Target, a MarR family winged helix-turn-helix transcriptional regulator from Comamonadaceae: MAPIDITLILEQAQRRLSRELDRVLSEVGAPAEQWRVLDKLSDESGRPIGELAQQLSMNPPTMTKLIDRMVAAGLVQRIVDDEDSRRVLVFITDAGLVLFGKLSQKATEFHEGLAESLNAREALQLSKLLGHLTNRLN
Starting binder, a 65-residue minibinder: DKRKLQRIAYRKYKKIRRKILKEGKKKLKKLKNPEARKAQKKKTKKQIREARRAFLAELEKIRQL

Predicted starting complex, target first:
């Protein structure tokens, strides 16, 4: 019996899920990458652009361009960091919070639909198995 | 100096935010009813949002100096 190519299976699953999530969220008003930025800012504490880039696995120039677009859309605002005058902090606006709520509700509906396709027990088991896999690969 | 004023406004917001979270967490510890806990979390989030609104409004005033 040939071994299961779990790397390929996961790559295919991730690409299809990411594409579908992005399609669904774009219908509400923003692509998934903007949703993920708003999520990181949703506690309203403000965060440096470099931290956002690291947490979302994006290079800093790409993150800066994304933040520029979100500022222009009124979703976030930036200031110079008090403790390091060369760092830029990003804060969510009221418009950003409203959009984040709409996007998060849609994302929840999307993931609940996935759980129904797998039933609740299968979805929980999948989550546990993926967690175990990532822990062993450290 | 606009950057100095922005730093002062941000430090003030951080202090206010920390106080709101600390007080909200203290109240949440005393609540066991799930609906009461949900209501307290919502109240704390509303307080943070109001403080952030005031902070961002102050930043806009500073930018216009």

Every structure and every outcome below is computed, not measured: the effect of each change is inferred from how well a structure prediction model rates the interface.

### Variant 1: Arg52 to Lys

The template is always the best design so far, and here it is the starting binder. Its Arg52, on helix 2, packs against the target's Glu44 and Ile92 and forms salt bridges with the target's Glu44 and Asp94. If Arg52 becomes Lys, how does the variant compare with the template?

Prediction: the variant comes out far behind, and the template stays as it was. The model no longer places the binder with confidence, so no contacts can be read for Lys52. Lysine keeps the positive charge, so loss of charge cannot be the cause, and the contacts leave the size of the drop unexplained.

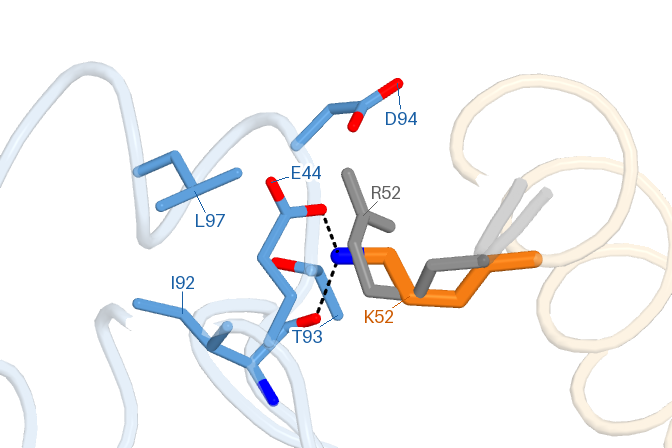
Arg52 to Lys, with the old side chain in gray, the new one in orange and the target's Glu44, Ile92, Thr93, Asp94 and Leu97 in blue. Each close-up shows one of several predicted models, with close polar atoms joined by dashes; the discussion ignores those that don't recur across predictions.

### Variant 2: Tyr13 to Ser

Tyr13 sits on helix 1 of the binder. In the template its side chain hydrogen-bonds to the backbone of the target's Glu44 and packs against the target's Phe91. What does a change to Ser do?

Prediction: this one comes out behind, and the template is unchanged. The binding pose is again too uncertain to give contacts for Ser13. A likely reason is that serine, small and without a ring, cannot replace tyrosine's packing against Phe91.

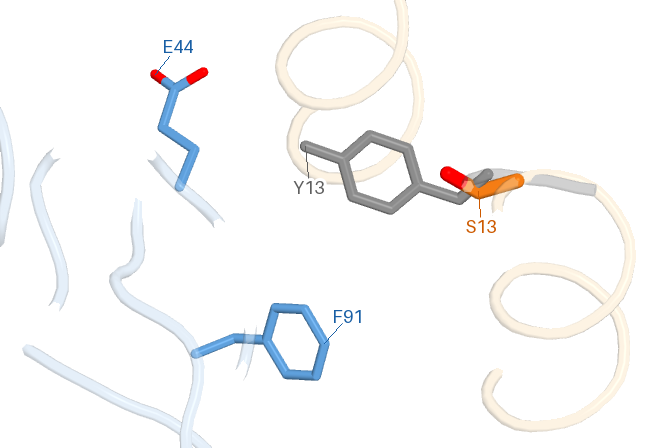
Tyr13 to Ser, shown with the target's Glu44 and Phe91.

### Variant 3: Arg53 to Ser

Next to Arg52 on helix 2 is Arg53, which packs against the target's Asp94 and forms a salt bridge with it. How does the binder fare with Ser there instead?

Prediction: far behind the template, which is kept. No trustworthy pose remains from which to read what Ser53 touches. Serine is short and uncharged, so it probably cannot make up for the lost salt bridge to the acidic Asp94.

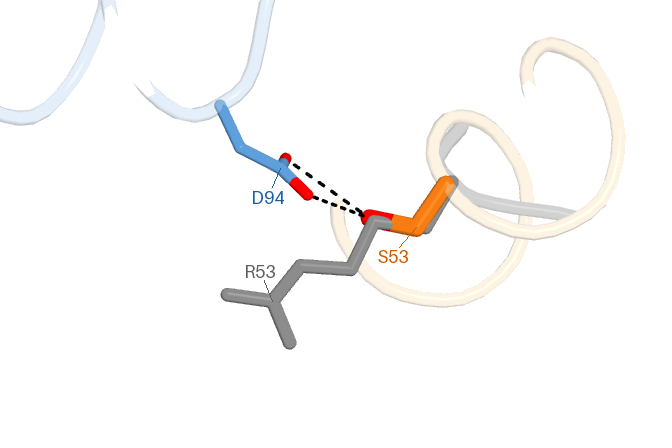
Arg53 to Ser, shown with the target's Asp94.

### Variant 4: Arg52 to Asn

Position 52 comes up again, in the same template, where Arg52 packs against the target's Glu44 and Ile92 and pairs with the acidic Glu44 and Asp94. Asparagine is shorter than arginine and carries no charge. Is it a workable replacement?

Prediction: the variant comes out level with the template, which is not replaced. The whole pose shifts. Asn52 now hydrogen-bonds to the backbone of the target's Asp43 and to Ser45, and still packs against Glu44. Elsewhere, the binder's Gln6 gains packing on Ile79, Tyr10 gains packing on Asp81, and Lys14 gains a salt bridge with Asp81. In exchange, Arg7 loses its packing on Asp82, and Tyr13 and Arg17 lose their hydrogen bonds to the backbones of Glu44 and Asp43. The new polar contacts may offset the lost salt bridges.

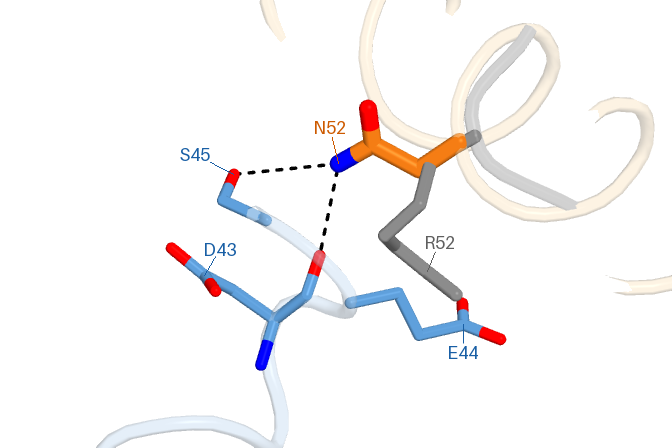
Arg52 to Asn, with the old binder laid onto the new pose, beside the target's Asp43, Glu44 and Ser45.

### Variant 5: Arg7 to Gln

Arg7, on helix 1, packs against the target's Asp82 and forms a salt bridge with it. Gln is polar but uncharged. Does the change help or hurt?

Prediction: the variant comes out ahead, so Gln7 is carried forward into the template. Gln7 packs against both Asp81 and Asp82, two neighbors in a loop of the target. The salt bridge is gone, so the listed contacts do not clearly explain the gain.

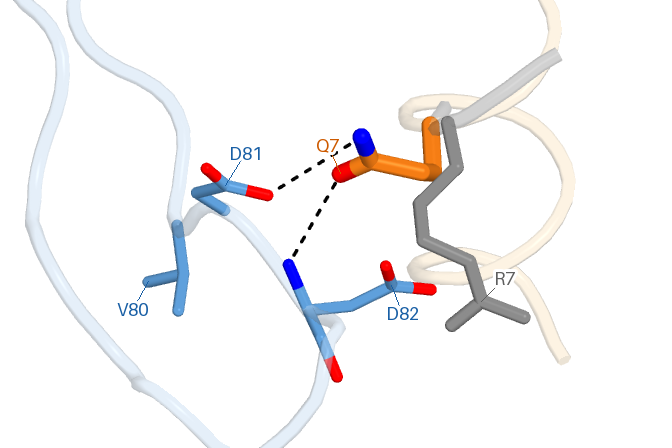
Arg7 to Gln, shown with the target's Val80, Asp81 and Asp82.

### Variant 6: Ile48 to Tyr

With Gln7 in place, attention turns to Ile48 on helix 2, which packs against the target's Glu44. What follows from a change to Tyr, a larger side chain that can also hydrogen-bond?

Prediction: it falls far behind, and the template with Gln7 stands. Tyr48 does hydrogen-bond to the backbone of Glu44, but Tyr13 loses its own hydrogen bond there, and Arg17 loses both its hydrogen bond to the backbone of Asp43 and its salt bridge with that residue. Gln6 gains packing on Ile79, while Tyr10 and Lys14 gain contacts with Asp82. The bulk of tyrosine may disturb the neighboring contacts around Asp43 and Glu44.

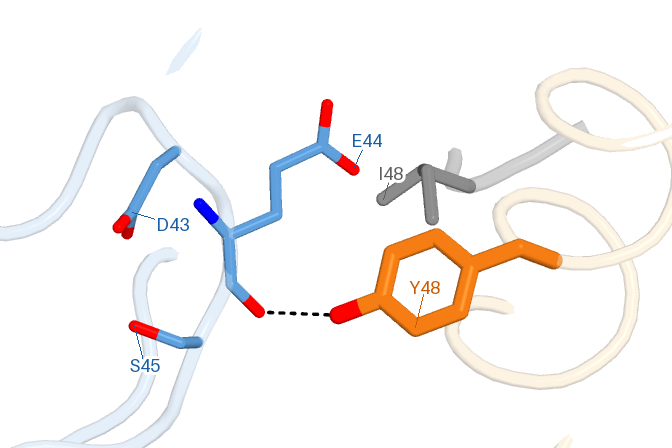
Ile48 to Tyr, shown with the target's Asp43, Glu44 and Ser45.

### Variant 7: Arg3 to Glu, Gln7 to Gly and Arg49 to Phe

Three changes arrive together. In the template, Arg3 makes only slight contact with the target's Val80 and Asp82, and Gln7 packs against Asp81 and Asp82. On helix 2, Arg49 packs against Glu44 and Leu97 and forms a salt bridge with Glu44. How does the trio do?

Prediction: far behind, with the template unchanged. None of the three new residues has a dependable position against the target. The changes remove two positive charges and add a negative one near acidic target residues, which may contribute, but the trial cannot say which change matters most.

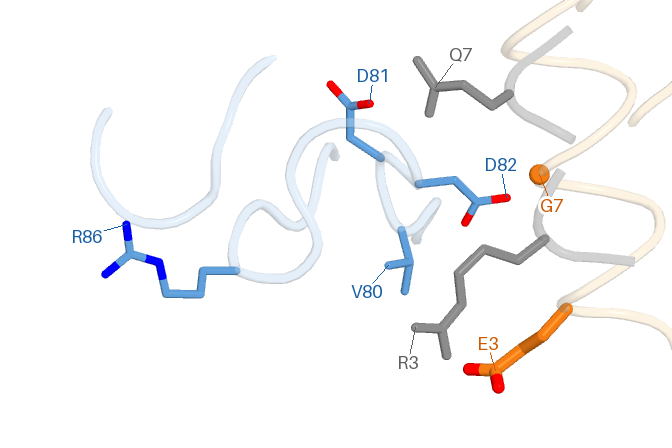
Gln7 to Gly and Arg3 to Glu, shown with the target's Val80, Asp81, Asp82 and Arg86.

### Variant 8: Asn33 to Ser

Asn33 lies in the loop joining the binder's two helices and has no lasting contact with the target. Does it matter if it becomes Ser?

Prediction: there is no real difference, and the template keeps Asn33. Ser33 has no lasting contact either, which fits a position away from the interface.

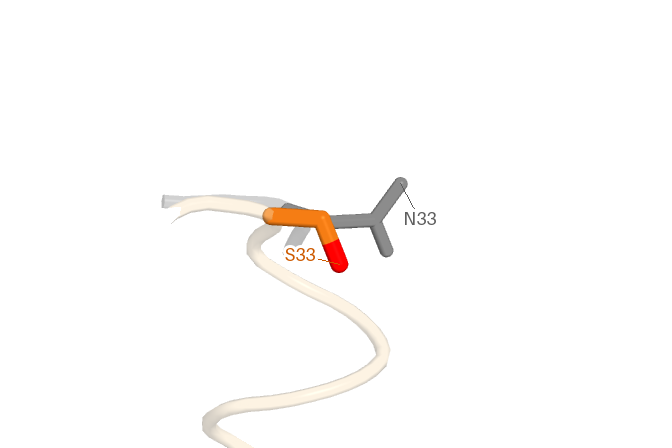
Asn33 to Ser, where no target residue is close enough to be drawn.

### Variant 9: Gln7 to Arg, Arg52 to Phe and Leu59 to Glu

This set returns position 7 to its original Arg and alters two sites on helix 2. In the template, Gln7 packs against Asp81 and Asp82. Arg52 packs against Glu44 and Ile92 and pairs with Glu44 and Asp94, while Leu59 packs against the target's Ile79. Where does the combination land?

Prediction: the variant comes out far behind, and the template holds. The model settles on no reliable pose, so the new contacts are unknown. Phe52 cannot form Arg52's salt bridges, and the charged Glu59 is a poor match for the hydrophobic Ile79. Either could contribute, but the changes are not separated.

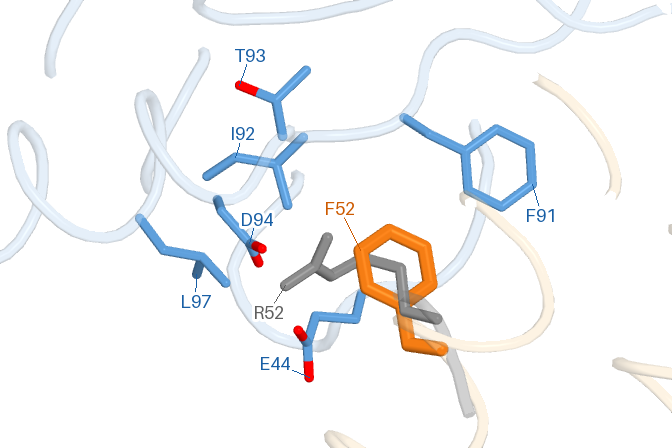
Arg52 to Phe, shown with the target's Glu44, Phe91, Ile92, Thr93, Asp94 and Leu97.

### Variant 10: Leu56 to Phe

Leu56 is on helix 2 and packs against the target's Thr93, at the end of a strand. Phe is also hydrophobic, but larger and aromatic. What does the exchange bring?

Prediction: the variant comes out ahead, and Phe56 joins Gln7 in the template. Phe56 packs against Gln77, Phe91, Ile92 and Thr93. Gln7 gains a hydrogen bond to the backbone of Asp81, Tyr10 trades packing on Ile79 for packing on Asp82, and Arg11 gains a salt bridge with Asp82. Arg52 loses its packing on Ile92. The larger hydrophobic surface of phenylalanine probably suits Phe91 and Ile92.

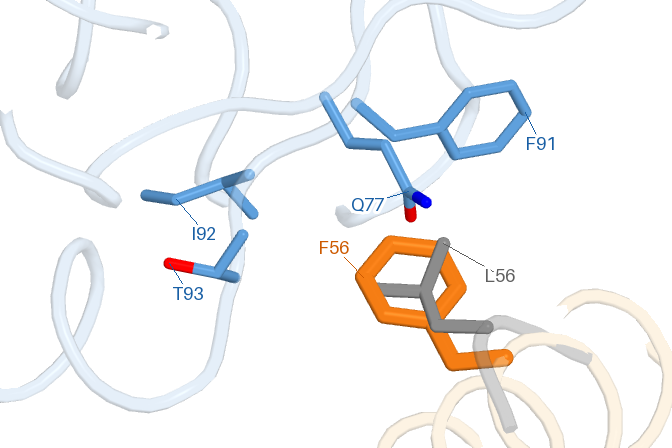
Leu56 to Phe, shown with the target's Gln77, Phe91, Ile92 and Thr93.

### Variant 11: Gln7 to Trp, Arg17 to Tyr and Arg53 to His

In the current template, Gln7 hydrogen-bonds to the backbone of Asp81 and packs against Asp82. Arg17, on helix 1, hydrogen-bonds to the backbone of Asp43, forms a salt bridge with Asp43 and packs against Ser45. Arg53 packs against Asp94 and pairs with it. What if all three change at once?

Prediction: together they come out ahead, and all three enter the template. Trp7 packs against Ile79, Val80, Asp81, Asp82 and Leu89. Tyr17 keeps the hydrogen bond to the backbone of Asp43 and packs against Asp43 and Ser45. His53 hydrogen-bonds to Asp94 and packs against it. Lys4 gains packing on Asp82, Tyr10 on Ile79 and Arg52 on Thr93, while Tyr10 loses its packing on Asp82, and Arg11 and Lys14 lose salt bridges there. Trp7's large aromatic surface may help, though no single change can be given the credit.

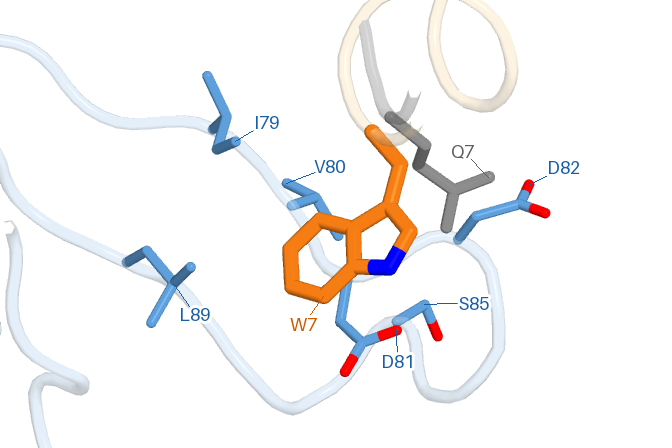
Gln7 to Trp, shown with the target's Ile79, Val80, Asp81, Asp82, Ser85 and Leu89.

### Variant 12: Glu23 to Lys, Ile48 to Val and Gln64 to Asn

Of these three template residues, only Ile48 has a steady contact, packing against the target's Glu44. Glu23 and Gln64 have none. Does the set shift the balance?

Prediction: the variant comes out about even, and none of the changes is kept. Val48 still packs against Glu44, and the other two positions remain without steady contact. Valine is a small hydrophobic residue like isoleucine, which may be why little changes.

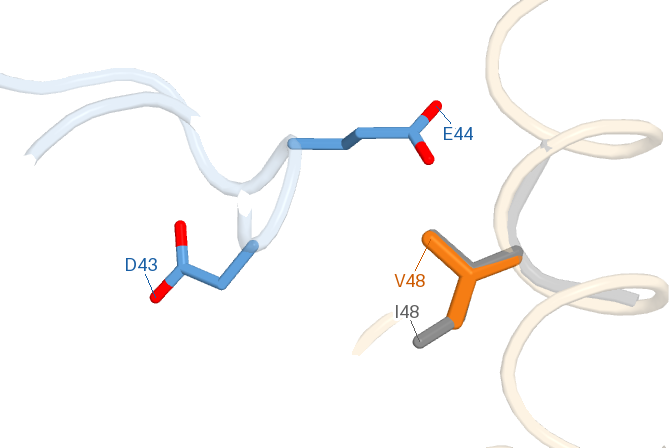
Ile48 to Val, shown with the target's Asp43 and Glu44.

### Variant 13: Gln6 to Ser, Tyr17 to Trp and Arg63 to Asn

Gln6 makes marginal contact with the target's Ile79. Tyr17 hydrogen-bonds to the backbone of Asp43 and packs against Asp43 and Ser45. Arg63, late in helix 2, hydrogen-bonds to the target's Gln77. How does this set compare with the template?

Prediction: it comes out behind, so the template keeps all three residues. Ser6 still makes only marginal contact with Ile79, and Trp17 keeps the contacts Tyr17 had. Asn63 has no steady contact. The lost hydrogen bond to Gln77 is one possible reason, but the trial does not isolate it.

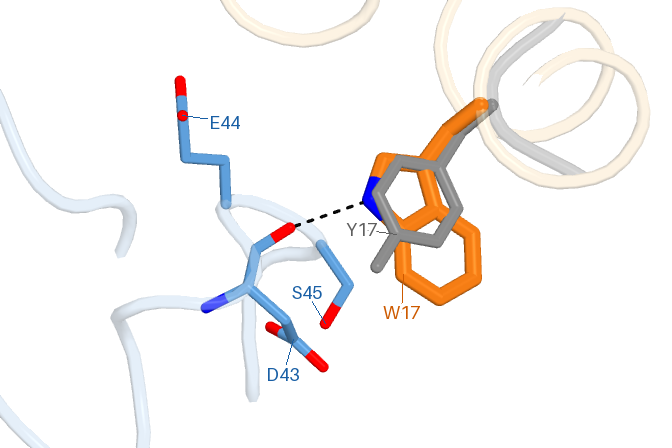
Tyr17 to Trp, shown with the target's Asp43, Glu44 and Ser45.

### Variant 14: Phe55 to Arg

Phe55, on helix 2, packs against the target's Phe91, one aromatic residue against another. Can Arg take its place?

Prediction: the variant lands far behind, and the template keeps Phe55. No contacts for Arg55 can be trusted. A charged side chain is probably a poor substitute for a hydrophobic ring facing Phe91.

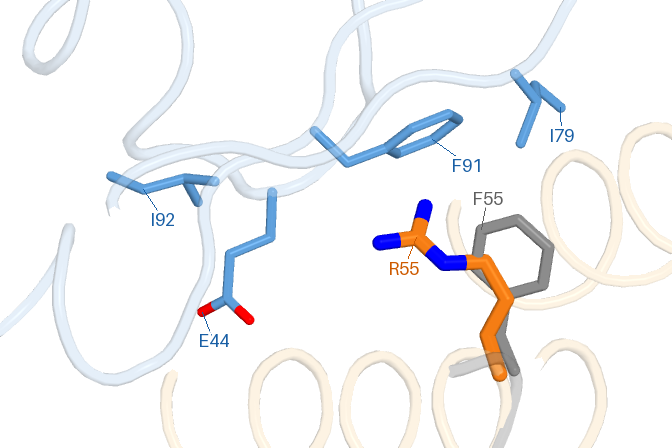
Phe55 to Arg, with the variant laid onto the earlier design's pose, beside the target's Glu44, Ile79, Phe91 and Ile92.

### Variant 15: Leu31 to Ile

Leu31 is in the loop between the helices and has no steady contact with the target. Ile is a hydrophobic residue of the same size. What is the effect?

Prediction: the two designs come out on a par, and Leu31 stays. Ile31 has no steady contact either, so the interface gives little reason to expect a difference.

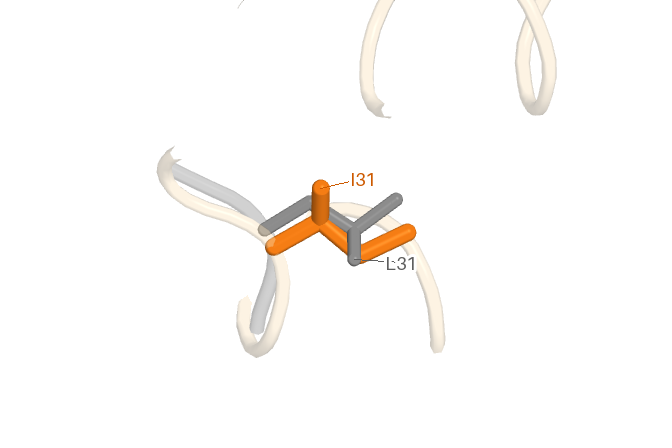
Leu31 to Ile, where no target residue is close enough to be drawn.

### Variant 16: Asp1 to Asn

Asp1, at the start of the binder, sits close to the target's Asp82, and both are negatively charged. Does removing the binder's charge pay off?

Prediction: the result is neither ahead nor behind to any real degree, and Asp1 stays. Asn1 makes only faint contact with Asp82. Any relief from the like charges seems too small to matter at this chain end.

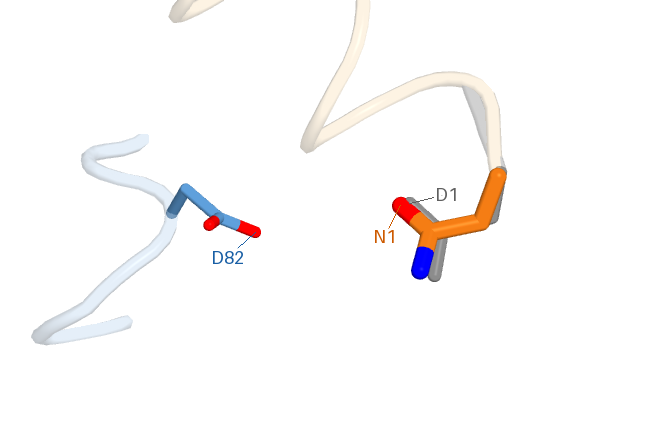
Asp1 to Asn, shown with the target's Asp82.

### What this target favors

The best design is the template formed at variant 11, with Trp7, Tyr17, His53 and Phe56. It comes out far ahead of the starting binder in the prediction.

Final binder: DKRKLQWIAYRKYKKIYRKILKEGKKKLKKLKNPEARKAQKKKTKKQIREARHAFFAELEKIRQL

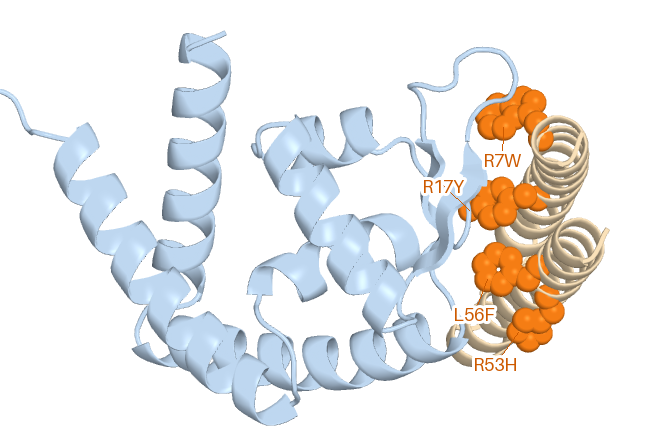
The whole final complex, with the target in pale blue, the binder in pale orange and the side chains that differ from the start as orange spheres.

The predictions favor a hydrophobic, aromatic center against the target's strands, flanked by polar and positively charged side chains that meet its acidic residues.

In the center, Phe55 and Tyr13 both meet Phe91, and the single changes to Arg55 and Ser13 cost far more and plainly, respectively. Phe is favored over Leu at position 56, where it reaches Phe91 and Ile92. Leu59 packs against Ile79, and a hydrophobic residue looks sensible there, though Glu59 was tried only in a group.

At position 7, Gln is favored over Arg on its own, even though Arg pairs with Asp82, so an extra salt bridge is no guarantee of a gain. Trp7 makes broader contact still, but its benefit is not separated from that of Tyr17 and His53.

Near Glu44 and Asp94, Arg52 is the safest choice. Asn52 holds level only in a shifted pose, and Lys52 falls far behind despite its charge. Position 53 needs a side chain that can engage Asp94: Arg and His both do, while Ser fares badly. Arg49 pairs with Glu44 and is worth keeping, although its loss was tested only alongside other changes. Position 48 suits a small hydrophobic residue, with Tyr best avoided. At position 17, Arg and Tyr both reach the backbone of Asp43.

Arg63 may help through Gln77, but that remains unisolated. The loop positions 31 and 33, and the chain start at position 1, tolerate the similar residues tried there, so they offer little to gain.